# Fitting a nanobody to a helical face of a CdiI domain

A tyrosine stands out from one helix of the target, a CdiI immunity protein domain-containing protein from Pseudomonas, and the starting nanobody meets it with framework residues. All the complexes here are computed models, and every outcome is a prediction drawn from them rather than a measurement.

Target: MLMHPYLNVSYNPSLGHFLGGFDIYDREESLGVELSEYDPECPSDREFLISRFIVKRFAALSYRHKFVLFLVLEEALDSDSSIFSEILEHDPMSPSSLPPGWDEMENPRAFFEDVYLKLSEAWVDDLYKASREDFSTW

Starting nanobody: EVQLVESGGGLVQPGGSLTLSCAASGFKLSSYPTAWYRQAPGKKRELVAYINPEGRAVYMKSVKGRFTISRDNAKNSVYLQMNSLRAEDTAVYYCAAARRLFGPAYWGQGTLVTVSS

A model of the two together, with the target as the first chain:
Amino acid sequence: MLMHPYLNVSYNPSLGHFLGGFDIYDREESLGVELSEYDPECPSDREFLISRFIVKRFAALSYRHKFVLFLVLEEALDSDSSIFSEILEHDPMSPSSLPPGWDEMENPRAFFEDVYLKLSEAWVDDLYKASREDFSTW
Amino acid sequence: EVQLVESGGGLVQPGGSLTLSCAASGFKLSSYPTAWYRQAPGKKRELVAYINPEGRAVYMKSVKGRFTISRDNAKNSVYLQMNSLRAEDTAVYYCAAARRLFGPAYWGQGTLVTVSS
Repeated sequence: MLMHPYLNVSYNPSLGHFLGGFDIYDREESLGVELSEYDPECPSDREFLISRFIVKRFAALSYRHKFVLFLVLEEALDSDSSIFSEILEHDPMSPSSLPPGWDEMENPRAFFEDVYLKLSEAWVDDLYKASREDFSTW
Repeated sequence: EVQLVESGGGLVQPGGSLTLSCAASGFKLSSYPTAWYRQAPGKKRELVAYINPEGRAVYMKSVKGRFTISRDNAKNSVYLQMNSLRAEDTAVYYCAAARRLFGPAYWGQGTLVTVSS
């Protein structure tokens, strides 16, 4: 059983895990101000956002954790596009929030396709190493 | 019928170059991420490079800077340009077409590359 790297529970990431670095709840005047400088629909800003707040954030994950997280994204990209706009919607019952305007992204699937491409490149050696193993032994 | 056919393999000296081709029939290769894999004698098959439908290429670090993957949609084909070849590049090279890196794939039968003096 693959364990969460910081908690005494099984590792079961979701699509929302890719957005955790953009959660500005209780950090509106710090992280929120920083993120307000970037447009996630602009290709160059998107590249920076993914590199700093996704690739760097998960850099310390083991190759097995990277693989499990990557497969969540692979499965999501094979499903209906509505899940990408839904994951960006504000939930007033949640103690988390994304930067203003992220719920109005015209093509949220394109953001996650760019995450997929960046991670497939940055993690290719780690992902391939994990893919050759028998997952039942984890 | 769906088919992938690799060609361009052969004997080459160290430091030399080869171009491999992968031609698809029965489907449009432009709709599929396409990869090259290789299998050396006594070893497991390994990913070499892949190219997505939009033309972005990804390389394993063992070949990055020496190999180039490319696509020609008009010929329904994908190519692997291999430069600065080394003895450890000796393998049967396979073309594969798959929607996602770890999803089901169509496979070719392979083409042999031998790097030897």

Numbering is sequential along each chain, not by an antibody scheme. The tyrosine is target Y128, contacted by binder R45, E46, L47 and M60. CDR2 lies along target L117 to V124, while CDR3 brings R100 to an acidic patch around target D78 and F102 to a hydrophobic one around F67. Each mutant is built on the template, the best design so far.

## 1. Y50F/N52D/R100Q

Y50F/N52D/R100Q is predicted to be strongly deleterious. In the template, Y50 hydrogen-bonds to target S120, N52 touches L117, and R100 pairs with D78 and E113. The mutant cannot be placed reliably. The missing hydroxyl, added acid and lost positive charge could each contribute.

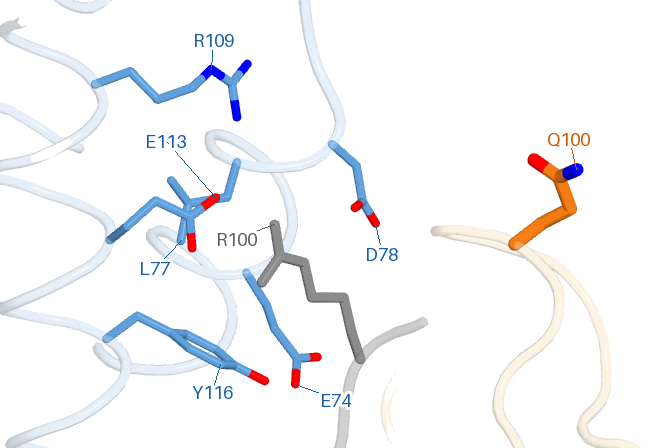
R100Q overlaid on the template's pose near target E74, D78 and E113, with the old side chain gray, the new one orange and target residues blue. Each close-up shows one of several predicted models, with close polar atoms joined by dashes; some don't hold up in repeat predictions, and the text doesn't count them.

## 2. R100S

R100S alone is also predicted to be strongly deleterious, and no convincing binding mode emerges. Serine has neither the charge to pair with target D78 and E113 nor arginine's reach across E74, L77 and Y116, which suggests that R100 anchors the loop.

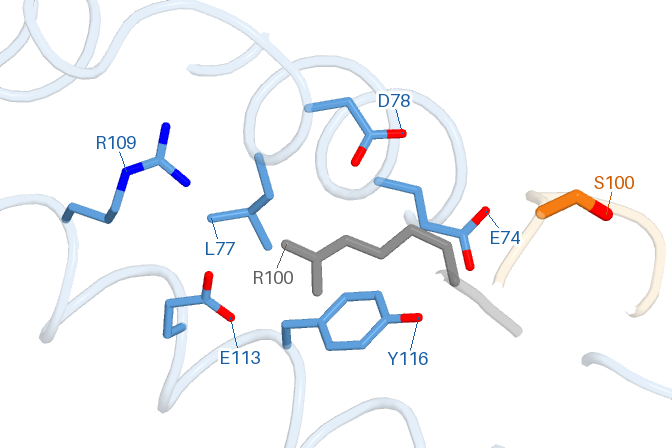
R100S overlaid on the template's pose, with target E74, D78, E113 and Y116.

## 3. R56E/R99H/F102Y

The prediction for R56E/R99H/F102Y is severely deleterious. Beforehand, binder R56 rests on target L117, R99 grazes D78, and F102 sits among F67, F70, L71 and L127. The new pose is uncertain, but an acid near target E121 and a hydroxyl among hydrophobic side chains are both plausible liabilities.

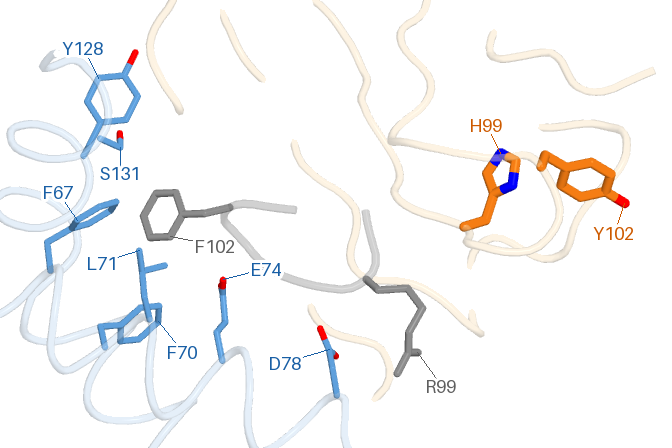
F102Y and R99H superimposed on the template's pose, with target F67, F70, E74 and D78.

## 4. N52H

N52H is predicted to be beneficial, and this mutant becomes the template. Asparagine touches only target L117, whereas histidine also reaches Y116 and hydrogen-bonds to S120. A flat ring with polar nitrogens seems to suit this mixed surface, outweighing binder R100's lost contacts with target L77 and E113. R100 also leaves the like-charged target R109, which may help.

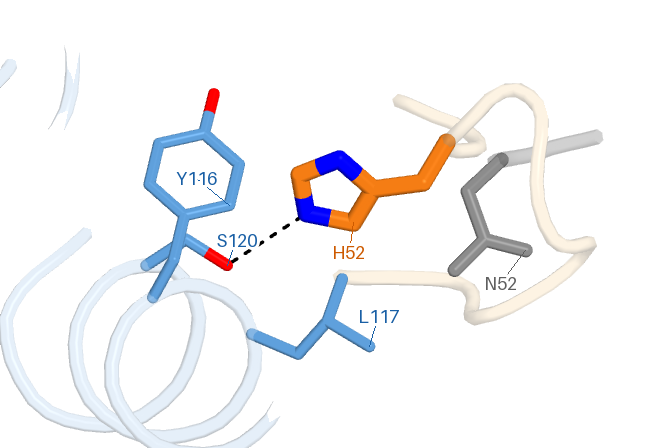
N52H beside target Y116, L117 and S120.

## 5. E54V/R56K/A57G

Together, E54V/R56K/A57G are predicted to be beneficial and are carried forward. V54 replaces a charged side chain against target L117, probably a better match for leucine. K56 keeps the salt bridge that arginine now makes with target E121, packs against that glutamate, and hydrogen-bonds to the L117 backbone. Position 57 makes no lasting contact either way. The individual contributions cannot be separated.

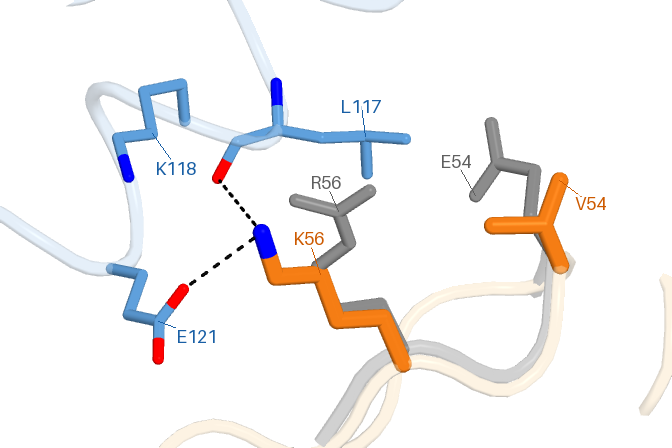
R56K and E54V with target L117, K118 and E121.

## 6. H52W/K56Q/L101Y

H52W/K56Q/L101Y is predicted to be highly deleterious, leaving no dependable pose. In the template, H52 hydrogen-bonds to target S120, K56 pairs with E121, and L101 leans on F70. Glutamine cannot keep the ion pair, and the larger rings may simply not fit.

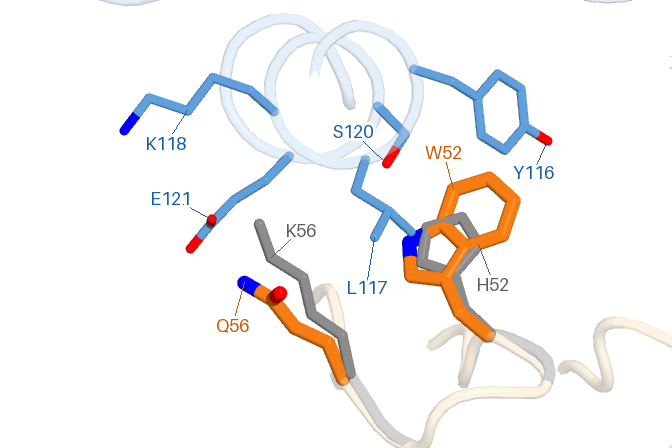
H52W and K56Q overlaid on the template's pose, with target Y116, L117, S120 and E121.

## 7. L101M/G103A

L101M/G103A has a beneficial predicted effect and enters the template. Like leucine, M101 touches target F70 and hydrogen-bonds through its backbone to E74, but its longer, flexible chain also reaches S120 and V124. Binder K56, V58 and M60 gain packing, while Y50 loses its bond to the target S120 backbone. Position 103 stays off the target, though alanine could help by stiffening the loop.

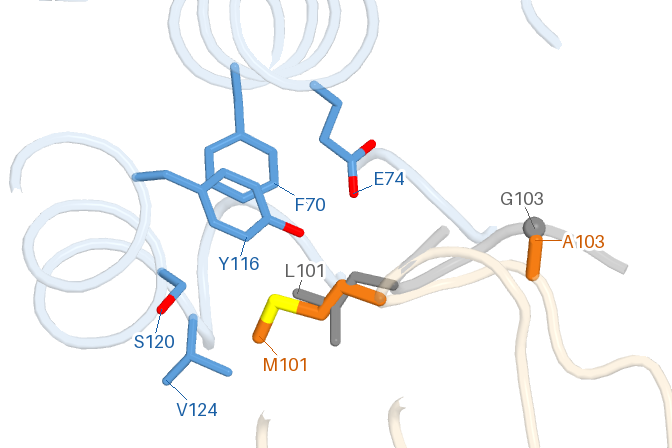
L101M and G103A with target F70, E74, S120 and V124.

## 8. M101T/F102M

M101T/F102M is predicted to be deleterious. Threonine gains a hydrogen bond to target Y116 but gives up packing on F70, S120 and V124. Binder F102 now lies against target L127, Y128 and S131; methionine keeps these neighbors and adds V124. Shortening 101, removing the ring at 102, or both may explain the loss.

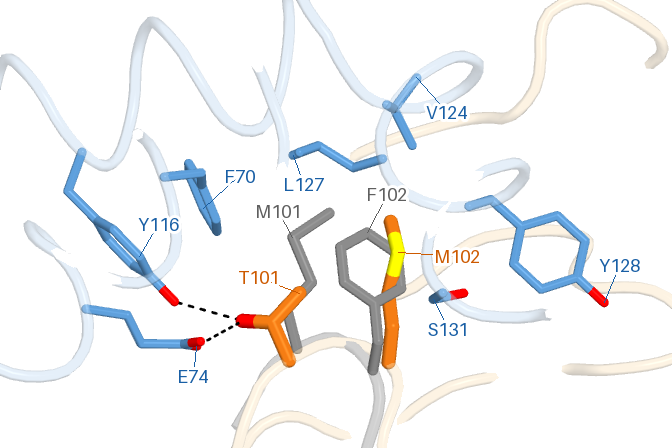
F102M and M101T among target F70, Y116, V124, L127 and Y128.

## 9. K56Y/F102Y

For K56Y/F102Y, the predicted effect is strongly deleterious. Y56 exchanges the salt bridge to target E121 for a hydrogen bond, although binder K64 picks up that pairing. Y102 retains target L127, Y128 and S131. The contacts hardly explain so large a drop; burying the new hydroxyl at 102 is one possible cost.

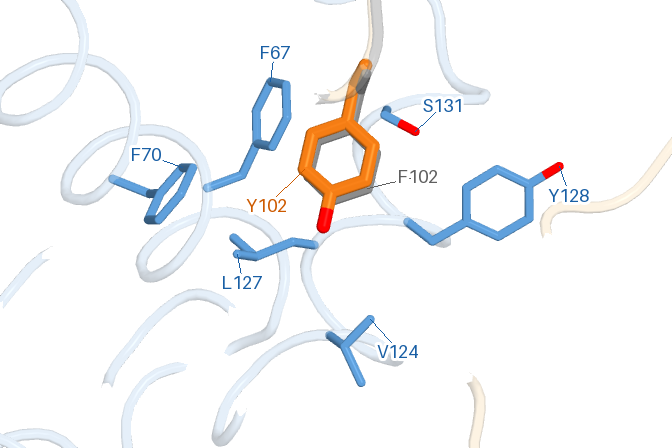
F102Y with target F67, F70, L127, Y128 and S131.

## 10. P33N/P53T/R99K

P33N/P53T/R99K is predicted to be beneficial and gives the new template. None of these positions holds a persistent target contact before or after, so the interface offers no direct explanation. Replacing the prolines may let CDR1 and CDR2 settle more comfortably.

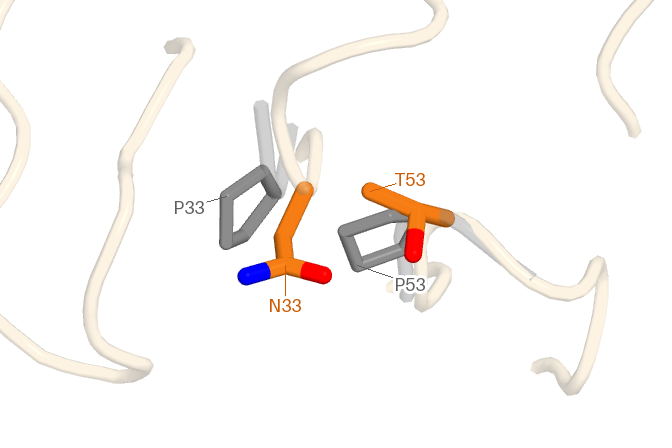
P33N and P53T, with no target residue close enough to draw.

## 11. V54I/F102I

V54I/F102I comes out as strongly deleterious in the prediction. I54 keeps target L117 and adds E113, but I102 loses L127 and Y128, retaining only F67 and S131. Binder R100 also loses its current salt bridge to target E75. Despite gains elsewhere, a short, branched side chain appears unable to span the phenylalanine's site.

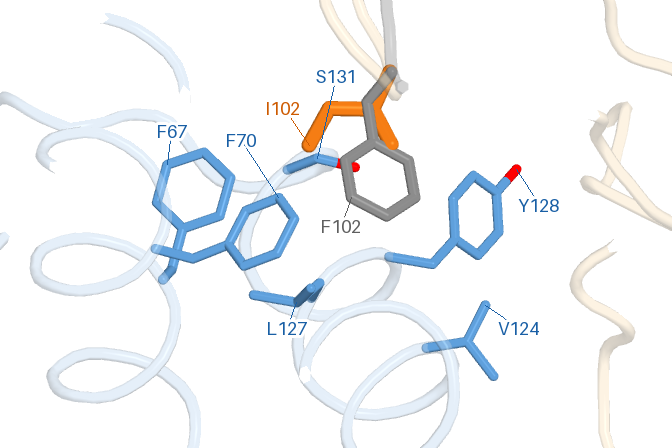
F102I with target F67, L127, Y128 and S131.

## 12. M101D/F102I

M101D/F102I is predicted to be severely deleterious. D101 preserves the backbone bond to target E74 but loses F70 and S120, and I102 keeps only S131. Beyond the lost packing, a carboxylate so near target E74 is probably repulsive.

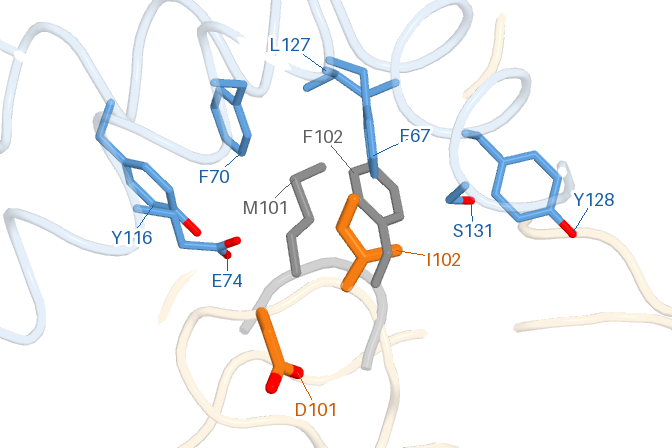
F102I and M101D with target F67, F70, E74 and S131.

## 13. H52N/Y59L/F102W

H52N/Y59L/F102W carries a strongly deleterious prediction. Returning to N52 forfeits target Y116 and S120, undoing a substitution favored on its own. Position 59 stays peripheral. W102 trades target F67 for F70, and binder Y37 loses target Y128, so the bulkier ring may be displacing its surroundings.

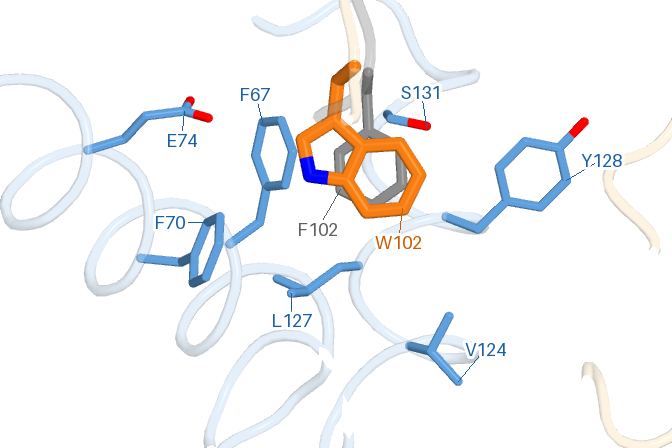
F102W among target F67, F70, L127 and Y128.

## 14. R100K

R100K is predicted to be neutral, and the template keeps arginine. Lysine preserves the packing on target E74 and the salt bridges to E75 and D78, and also lies against D78. Set beside R100S, this suggests that charge and reach matter more than the guanidinium group itself.

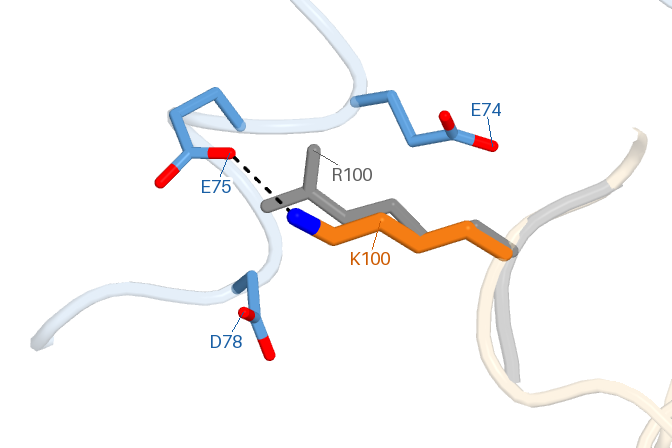
R100K facing target E74, E75 and D78.

## 15. V58I/Y59L/R100T

V58I/Y59L/R100T is predicted to be highly deleterious. I58 keeps valine's neighbors, target S120, E121 and V124, and L59 only brushes V124. T100 still touches target E74 but cannot bridge to E75 or D78, and binder K56 loses L117 and E121. Lost charge pairing is the likeliest cause, although the other substitutions may contribute.

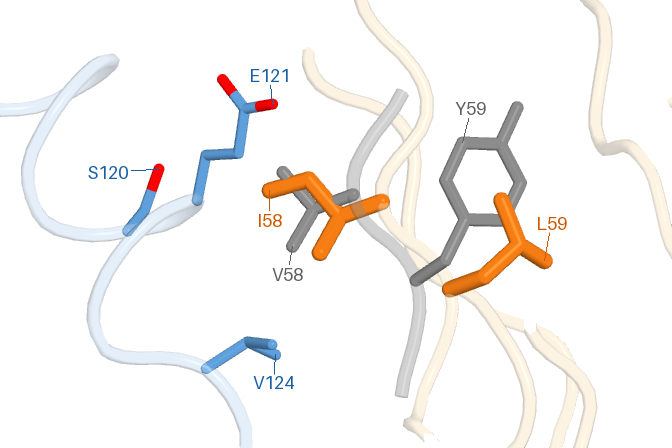
V58I and Y59L beside target S120, E121 and V124.

## The final design

The best design is mutant 10, carrying P33N/N52H/P53T/E54V/R56K/A57G/R99K/L101M/G103A. It is predicted to be far better than the starting nanobody, and its interface is modeled with confidence.

Final nanobody: EVQLVESGGGLVQPGGSLTLSCAASGFKLSSYNTAWYRQAPGKKRELVAYIHTVGKGVYMKSVKGRFTISRDNAKNSVYLQMNSLRAEDTAVYYCAAAKRMFAPAYWGQGTLVTVSS

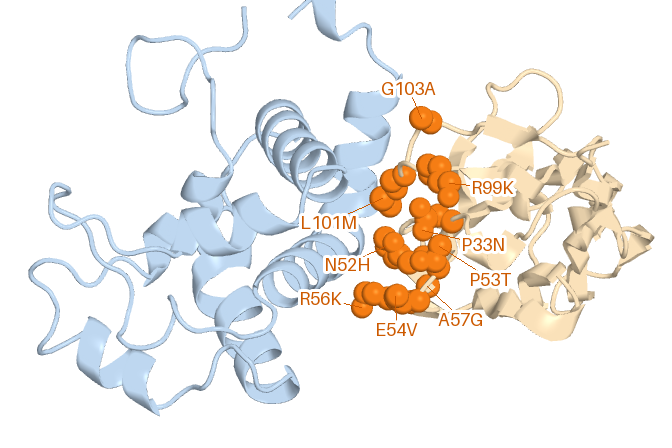
The final complex, with the target pale blue, the binder pale orange and side chains that differ from the start as orange spheres.

## What this target wants

In CDR3, the predictions favor arginine or lysine at 100 for target E75 and D78, a flexible hydrophobic residue such as methionine at 101 against F70, and phenylalanine at 102 between F67, L127 and Y128. In CDR2, they favor histidine at 52 for target Y116 and S120, valines at 54 and 58 along the helix, and a positive charge at 56 opposite E121. Framework Y37, L47 and M60 pack around target Y128, though no mutant tests them.

The predictions argue against short or uncharged residues at 100. Mutants with a polar residue at 101, no positive charge at 56, or any replacement of F102 also fare poorly, but those substitutions always come with others, so their individual costs remain inferences.